# Side-chain swaps in a minibinder against a winged helix protein

Target, a winged helix DNA-binding domain-containing protein from Sphingomonadaceae (possibly a single domain of it): MPHRSFARMESCRKLVTMRKTLGDALGYRHCASPIWDMLLELYVAEREKRIVYLWSLCSFANVPFSTACRKVTEMEEIGLVRRNLEHRDRRGVEVTLTDNGEALIASVLDRFAEI

Starting minibinder, 80 residues: SKEELMKRLEKFEEKLKIVEATGAVSEEVMKDLRLAVRFLKEYVEFGAPTEEMLEKAEKSDIKTIVEESGNPELAKIFED

The predicted pose of the binder on its target:
């Protein structure tokens, strides 16, 4: 059981690297998957104990900023992420995975590890 | 300062209204651009804003406007 989390994290890091490699080679417009890329970043950041702020996530997505903003809104609407407006330090609006978002990405990572 | 960056962003927002009035950019894209401005205002108000990051986001939005309209002259609306 403890090693399932380690395997998921290792798979997640490989997928992030693969996405960057593919985007650099093909151009991000030909392989854009902003929701997937943002979910992977949020999963990694949570395990690295990093706070992900809304603007950073949108800048990370490798699509136009306005497109990224729309995708964050879509992810909120279907219950995969939440914006945490109650942040003690007020360094920005934090974005985190919901329980549903966590379960979704974990299940995908588990299926990836089977191949 | 936050005040200077918010003022910059408000000027950018006013220029987006000019773009909207041209009708050259679809309502769907204009909705996205207005949402982006809202997110940037939150960044300026609650984040650790830098001019560099605002410039990057604004340039991305201007590029979107030019690409969606097919009219590079619209970028000139954002020049002082």

The site on the target had a hydrophobic patch formed by Leu54, Trp55, Phe65 and Cys69, bordered by Ser66, Arg70 and Arg83, with an arginine-rich loop from Asn84 to Val93 alongside. The starting binder met the patch with its second and third helices. Nothing was measured at the bench: every structure and outcome here came from computational prediction. Each mutant was made from, and compared with, the best design so far, called the baseline. Swaps always refer to binder residues.

1. Asp61Leu + Thr64Trp changed two polar residues in helix 3. Asp61 had grazed target Phe65 and Ser66, and Thr64 had grazed target Pro64 and Ser66. Predicted binding was greatly reduced, and the mutant could not be placed reliably on the target. A bulky tryptophan may have crowded this edge of the site, though the pair did not separate the two effects. The starting design remained the baseline.

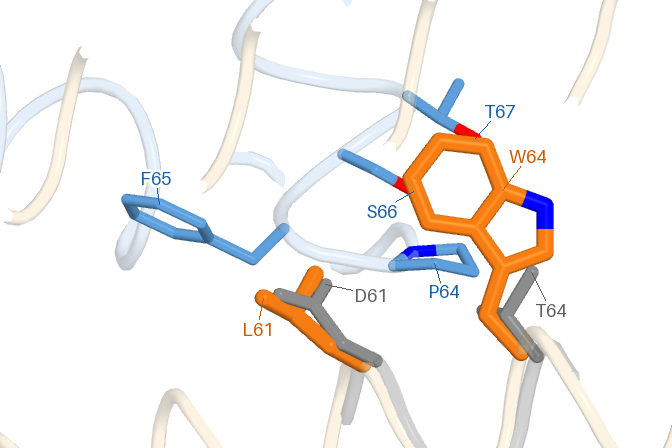
Thr64Trp and Asp61Leu laid onto the earlier design's pose near target Pro64, Phe65, Ser66 and Thr67, with old side chains gray, new ones orange and target residues blue. In every panel, a dashed line is a polar contact in that particular model; the text goes by what most predictions agree on, which may be fewer bonds.

2. Phe46Arg + Asp61Leu combined a helix 2 swap with the same leucine. Phe46 had made only glancing contact with target Arg90, Arg91 and Gly92, as had Asp61 with target Phe65 and Ser66. Predicted binding was improved, and both swaps entered the baseline. Arg46 lay against target Leu85 and His87, and Leu61 against target Ser66, so firmer packing at both ends of the interface probably helped. The result also pointed to Trp64 as the likelier problem in mutant 1.

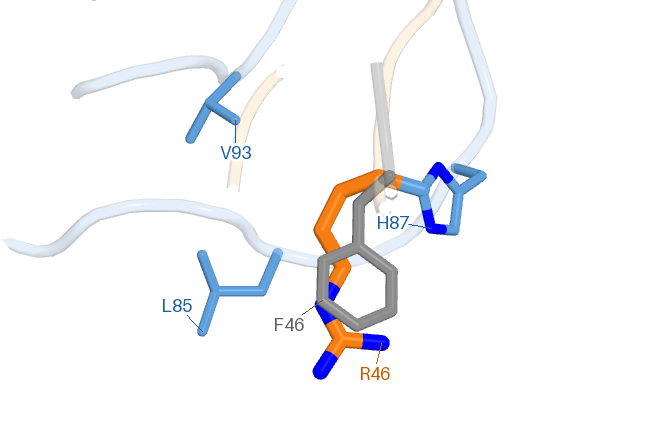
Phe46Arg near target Leu85, His87 and Val93, with the old binder laid onto the new pose.

3. Ala36Arg + Leu40Ile altered the middle of helix 2, where Ala36 had rested on target Phe65 and Ser66, and Leu40 on the same phenylalanine. The pair sharply reduced predicted binding and was dropped. No dependable model of the complex emerged. Arginine was probably too long for a space that held a methyl group, and the branched isoleucine may also have fitted less well.

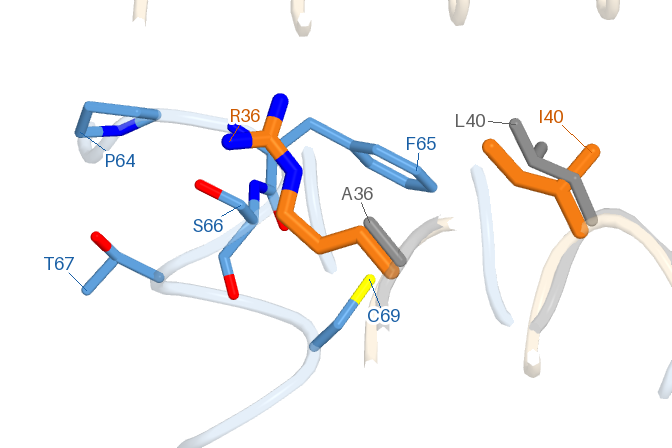
Ala36Arg and Leu40Ile laid onto the earlier design's pose, beside target Phe65, Ser66 and Cys69.

4. Asp32Met + Ala36Gly also fell in helix 2. Asp32 had formed a salt bridge with target Arg70, while Ala36 had sat against target Phe65 and Ser66. Predicted binding was much reduced, so the baseline stood. The binder's position on the target became uncertain. Methionine could not supply the negative charge, and glycine removed a packing group while probably loosening the helix; either could have accounted for the loss.

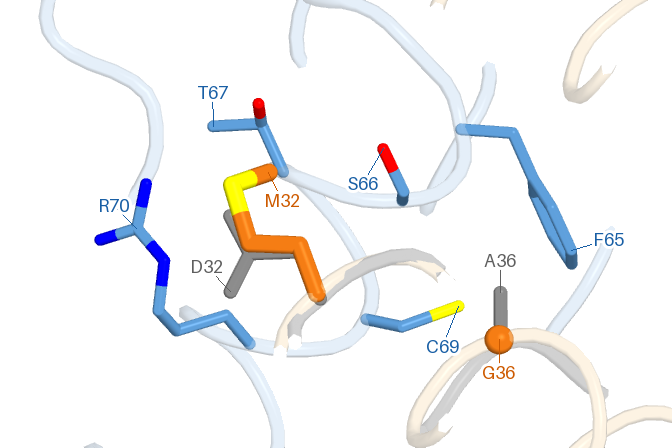
Asp32Met and Ala36Gly laid onto the earlier design's pose, beside target Phe65, Ser66, Cys69 and Arg70.

5. Ala36Ser + Arg46Gly replaced the alanine facing target Phe65 and Ser66 and the arginine lying along target Leu85 and His87. There was a large reduction in predicted binding, and neither swap was kept. Ser36 still met target Phe65 but no longer Ser66. Gly46 made a backbone hydrogen bond with target Arg90 in place of the side-chain packing. That bond apparently could not offset the missing arginine, a polar hydroxyl beside the hydrophobic patch, or both.

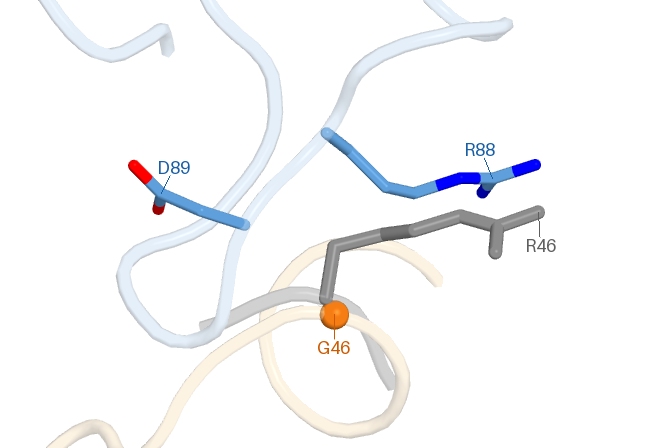
Arg46Gly near target Arg88 and Asp89, with the old binder laid onto the new pose.

6. Arg38Glu + Lys56Ala reversed a positive charge in helix 2 and removed one in helix 3. Neither old residue had touched the target consistently. Predicted binding was essentially unchanged, and the baseline was retained. The new residues made no lasting contact either, which suggested that making the binder more negative was not enough in itself, even against an arginine-rich site.

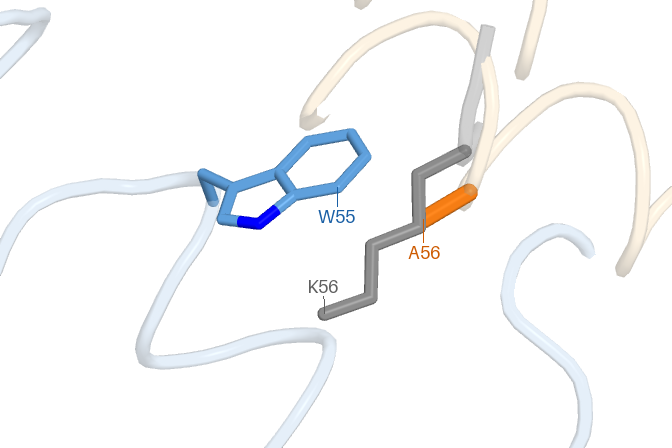
Lys56Ala shown with target Trp55.

7. Leu35Glu + Tyr43Glu put two acids into helix 2. Leu35 had leaned on target Cys69 and Arg70, and Tyr43 on target Gly92. Predicted binding was severely reduced, and the mutant was set aside. It had no well-defined binding position. A likely reason was the cost of stripping water from carboxylates where a leucine and an aromatic ring had provided packing.

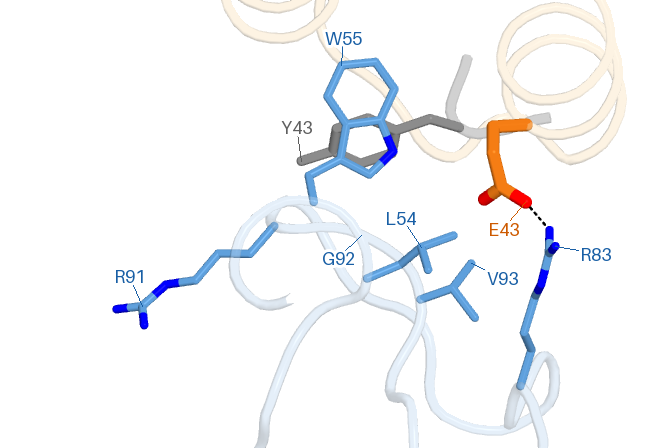
Tyr43Glu among target Leu54, Trp55, Arg83, Gly92 and Val93.

8. Lys2Glu + Ala48Glu put acids into helix 1 and the loop after helix 2. Lys2 had lacked a regular partner on the target, and Ala48 had touched target Arg90. This pair improved predicted binding and was carried forward. Glu2 formed a salt bridge with target Arg88, while Glu48 engaged target Arg90 through a salt bridge, packing and a backbone hydrogen bond. Binder Arg46 lost its packing against target Leu85. Unlike the glutamate of mutant 6, these acids found positive partners, a plausible source of the gain, though neither could be credited alone.

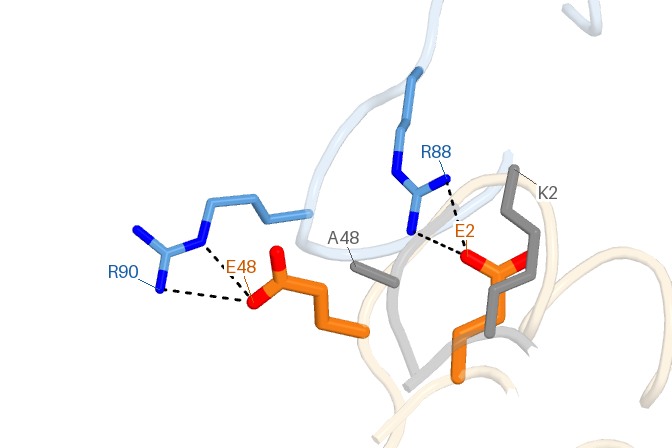
Ala48Glu and Lys2Glu with target Arg88 and Arg90.

9. Phe39Ile + Ser60Asp changed both contacting helices. In helix 2, Phe39 had nestled among target Leu54, Cys69, Val72 and Arg83; in helix 3, Ser60 had hydrogen-bonded to the backbone of target Phe65. Predicted binding was strongly reduced, and the swaps were discarded. Ile39 reached only target Leu54 and Cys69. Asp60 kept the hydrogen bond, but binder Ala57 came away from target Phe65. Isoleucine may have underfilled the pocket, and the larger, charged aspartate may have shifted helix 3.

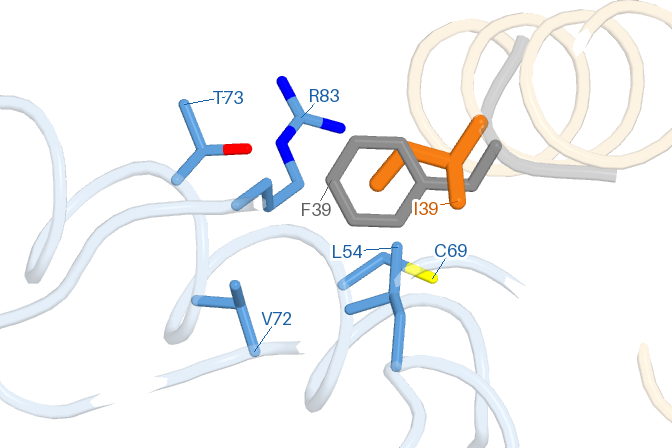
Phe39Ile among target Leu54, Cys69, Val72, Thr73 and Arg83.

10. Ser60Ala + Thr64Ile removed two hydroxyl groups from helix 3. Ser60 had bonded to the backbone of target Phe65, and Thr64 had brushed target Pro64 and Ser66. With predicted binding greatly reduced, the baseline stayed. The prediction gave no trustworthy arrangement of the two chains. Losing the serine's hydrogen bond was a reasonable explanation, but a larger hydrophobic residue at binder position 64 had also featured in mutant 1.

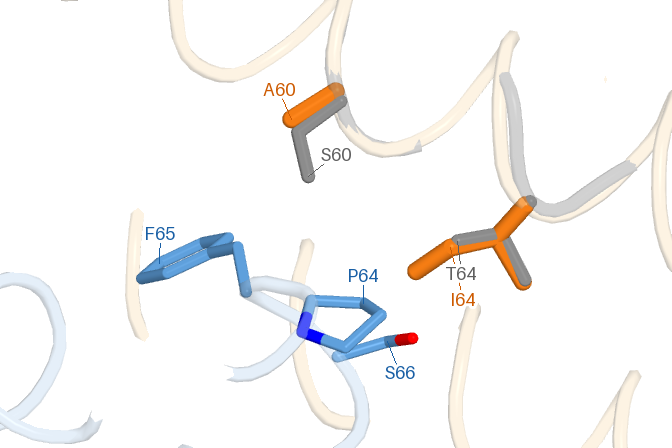
Thr64Ile and Ser60Ala laid onto the earlier design's pose, beside target Pro64, Phe65 and Ser66.

11. Phe39Gly + Glu48Asp removed the ring that had contacted target Leu54, Cys69, Val72 and Arg83, and shortened the loop acid paired with target Arg90. Predicted binding was reduced by a wide margin, and the mutant was dropped. It could not be docked with any certainty. An emptied pocket and a more flexible helix seemed likelier causes than the conservative change in the loop.

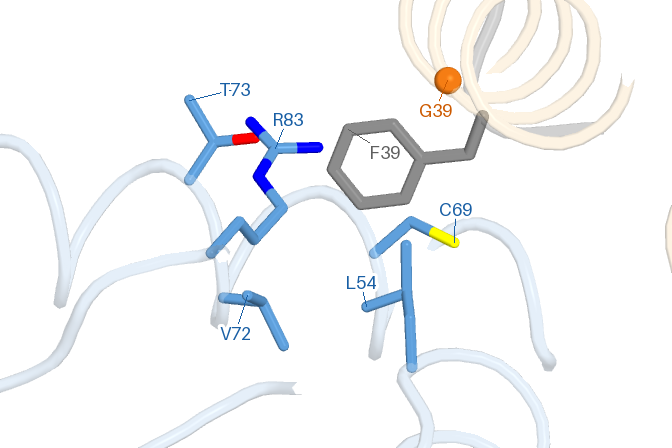
Phe39Gly with target Leu54, Cys69, Val72, Thr73 and Arg83.

12. Ala36Glu + Glu45Asp changed two helix 2 residues. Ala36 had been seated on target Phe65 and Ser66, whereas Glu45 had only skimmed target Arg88. The result was a steep reduction in predicted binding, leaving the baseline as it was. No reliable complex was modelled. Arginine, glycine, serine and glutamate at binder position 36 had now all accompanied large losses. Each came with a second swap, but together they suggested a tight space suited to a small, nonpolar, helix-favoring residue.

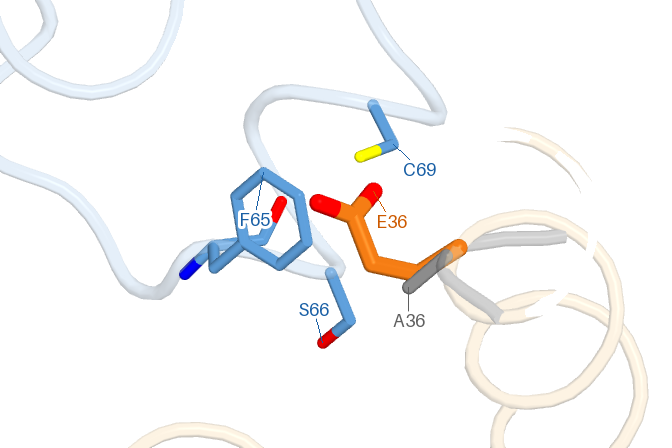
Ala36Glu laid onto the earlier design's pose, beside target Phe65, Ser66 and Cys69.

13. Glu48Ala + Pro49Leu changed neighbors in the binder's loop. Glu48 had held target Arg90 by a salt bridge, packing and a backbone hydrogen bond, and Pro49 had made no persistent contact. Predicted binding was improved, and this mutant became the baseline. The restored Ala48 touched target Arg91, while Leu49 found no stable partner. Binder Tyr43 gained packing against target Leu54 and hydrogen bonds to the backbones of target Leu54 and Trp55, although binder Phe39 lost target Val72. Removing the rigid proline may have let the end of helix 2 settle differently, an indirect effect that this pair could not confirm.

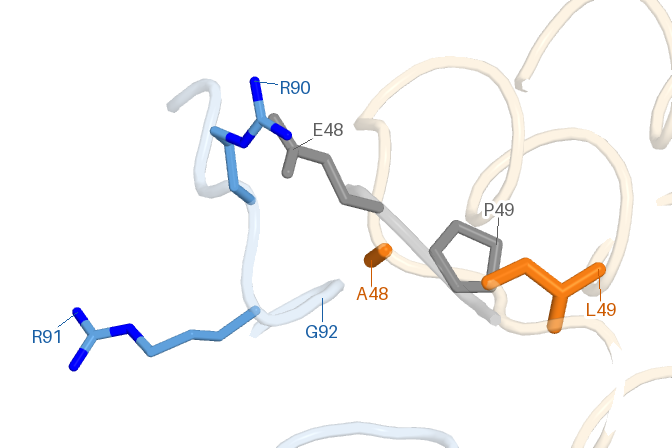
Glu48Ala and Pro49Leu near target Arg90, Arg91 and Gly92.

14. Leu33Ile + Ala57Ile placed an isoleucine in each contacting helix. Leu33 in helix 2 had just reached target Ser66, and Ala57 in helix 3 had lain against target Trp55 and Phe65. Predicted binding was heavily reduced, and neither swap was adopted. Both isoleucines kept those contacts, and binder Asp32 gained one with target Ser66. However, binder Leu40 lost target Phe65 and binder Leu61 lost target Ser66. Extra bulk at position 57 may have propped the neighboring side chains away from the target.

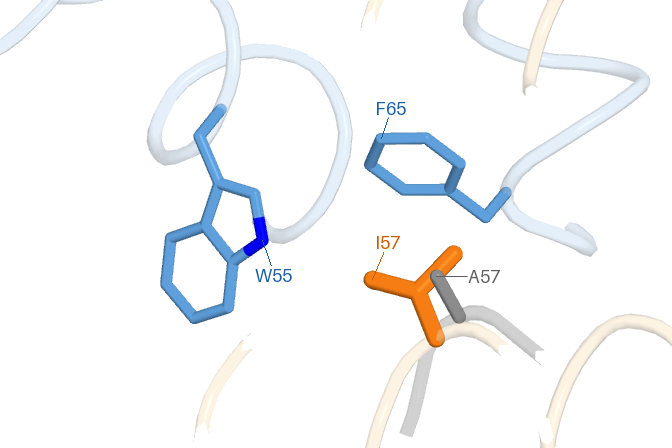
Ala57Ile beside target Trp55 and Phe65.

15. Leu35Ile + Ala57Leu changed the helix 2 leucine resting on target Cys69 and the alanine facing target Trp55 and Phe65. The pair greatly reduced predicted binding and was not kept. Ile35 touched target Cys69 and Arg70, Leu57 retained both aromatic partners, and contacts appeared elsewhere with target Ser66 and Arg88. Against that, target Phe65 lost its packing with binder Leu40 and its hydrogen bond with binder Ser60, and binder Ala48 left target Arg91. As in mutant 14, a larger residue at position 57 seemed to disturb the fit around target Phe65.

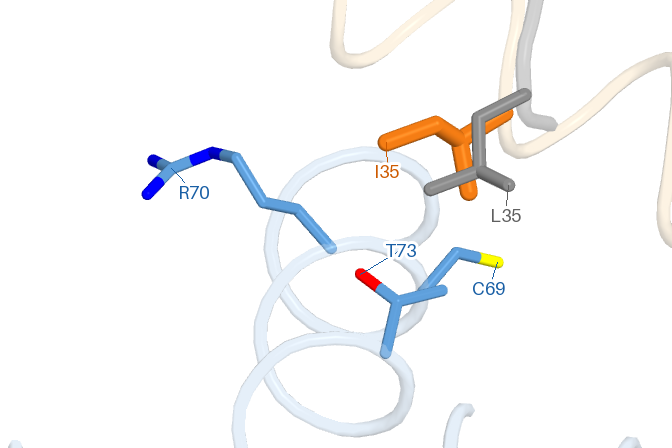
Leu35Ile beside target Cys69, Arg70 and Thr73.

16. Leu35Pro + Ala48Phe replaced the helix 2 residue touching target Cys69 and the loop residue touching target Arg91. Predicted binding was reduced, and the baseline held. Pro35 met target Cys69 and Arg70, and Phe48 spread across target Arg90 through Val93, with further contacts forming elsewhere to target Ser66, Cys69 and Thr73. Yet binder Tyr43 lost its hydrogen bond to target Leu54, and binder Arg46 lost its bond to target His87 and its packing with target Val93. Proline may have distorted the helix, or phenylalanine may have displaced its end; the added contacts apparently did not compensate.

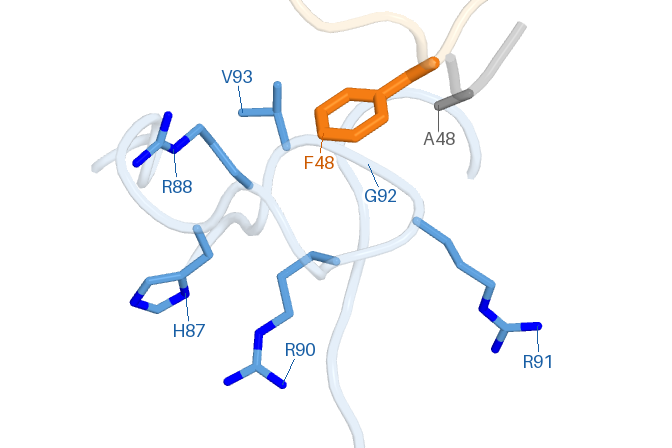
Ala48Phe with target His87, Arg88, Arg90, Arg91, Gly92 and Val93.

17. Phe39Tyr + Leu61Asn added a hydroxyl to the ring lying among target Leu54, Cys69 and Arg83, and replaced the helix 3 leucine resting on target Ser66. Predicted binding was about unchanged, so the swaps were not carried forward. Tyr39 kept the ring's contacts and hydrogen-bonded to target Thr73, while Asn61 only brushed target Phe65 and Ser66. Other binder residues gained packing with target Trp55, Ser66 and Arg70. The pocket appeared to accept either aromatic ring, although a gain at one position could have masked a loss at the other.

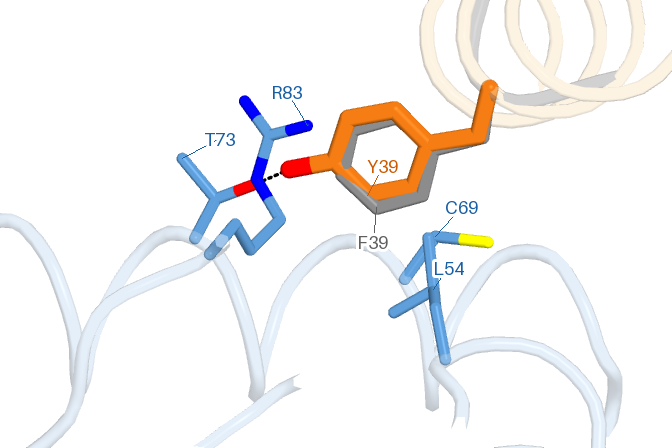
Phe39Tyr among target Leu54, Cys69, Thr73 and Arg83.

The best design overall was mutant 13, whose modelled interface was confident and whose predicted binding was greatly improved over the start. It carried Lys2Glu + Phe46Arg + Pro49Leu + Asp61Leu, with position 48 back at alanine.

Final minibinder: SEEELMKRLEKFEEKLKIVEATGAVSEEVMKDLRLAVRFLKEYVERGALTEEMLEKAEKSLIKTIVEESGNPELAKIFED

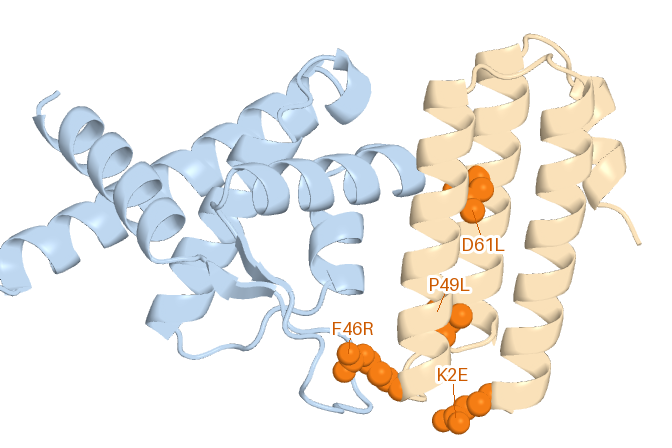
The whole final complex, with the target pale blue, the binder pale orange and the side chains that differ from the start as orange spheres.

Taken together, the predictions favored a closely fitted hydrophobic core, though every swap came in a pair and single-position preferences remained inferences. On the binder, that meant an aromatic ring at 39 against target Leu54, Cys69 and Arg83, and a tyrosine at 43 that both packed and hydrogen-bonded to the backbone at target Leu54, Trp55 and Val93. Leucines at binder positions 35 and 40 covered target Cys69, Trp55 and Phe65. Small residues suited the approach to target Phe65: alanine at binder positions 36 and 57, and a hydrogen-bonding serine at 60.

Around the rim, the favored design paired binder Asp32 and Glu42 with target Arg70 and Arg83, laid binder Arg46 along target Leu85, His87 and Val93, and set binder Leu61 against target Ser66. Salt bridges to the target's loop arginines accompanied one gain but were absent from the final interface. The predictions argued against added bulk at binder positions 36, 57 and 64, charge in the hydrophobic core, loss of the ring at 39, and glycine or proline on the contacting face of helix 2.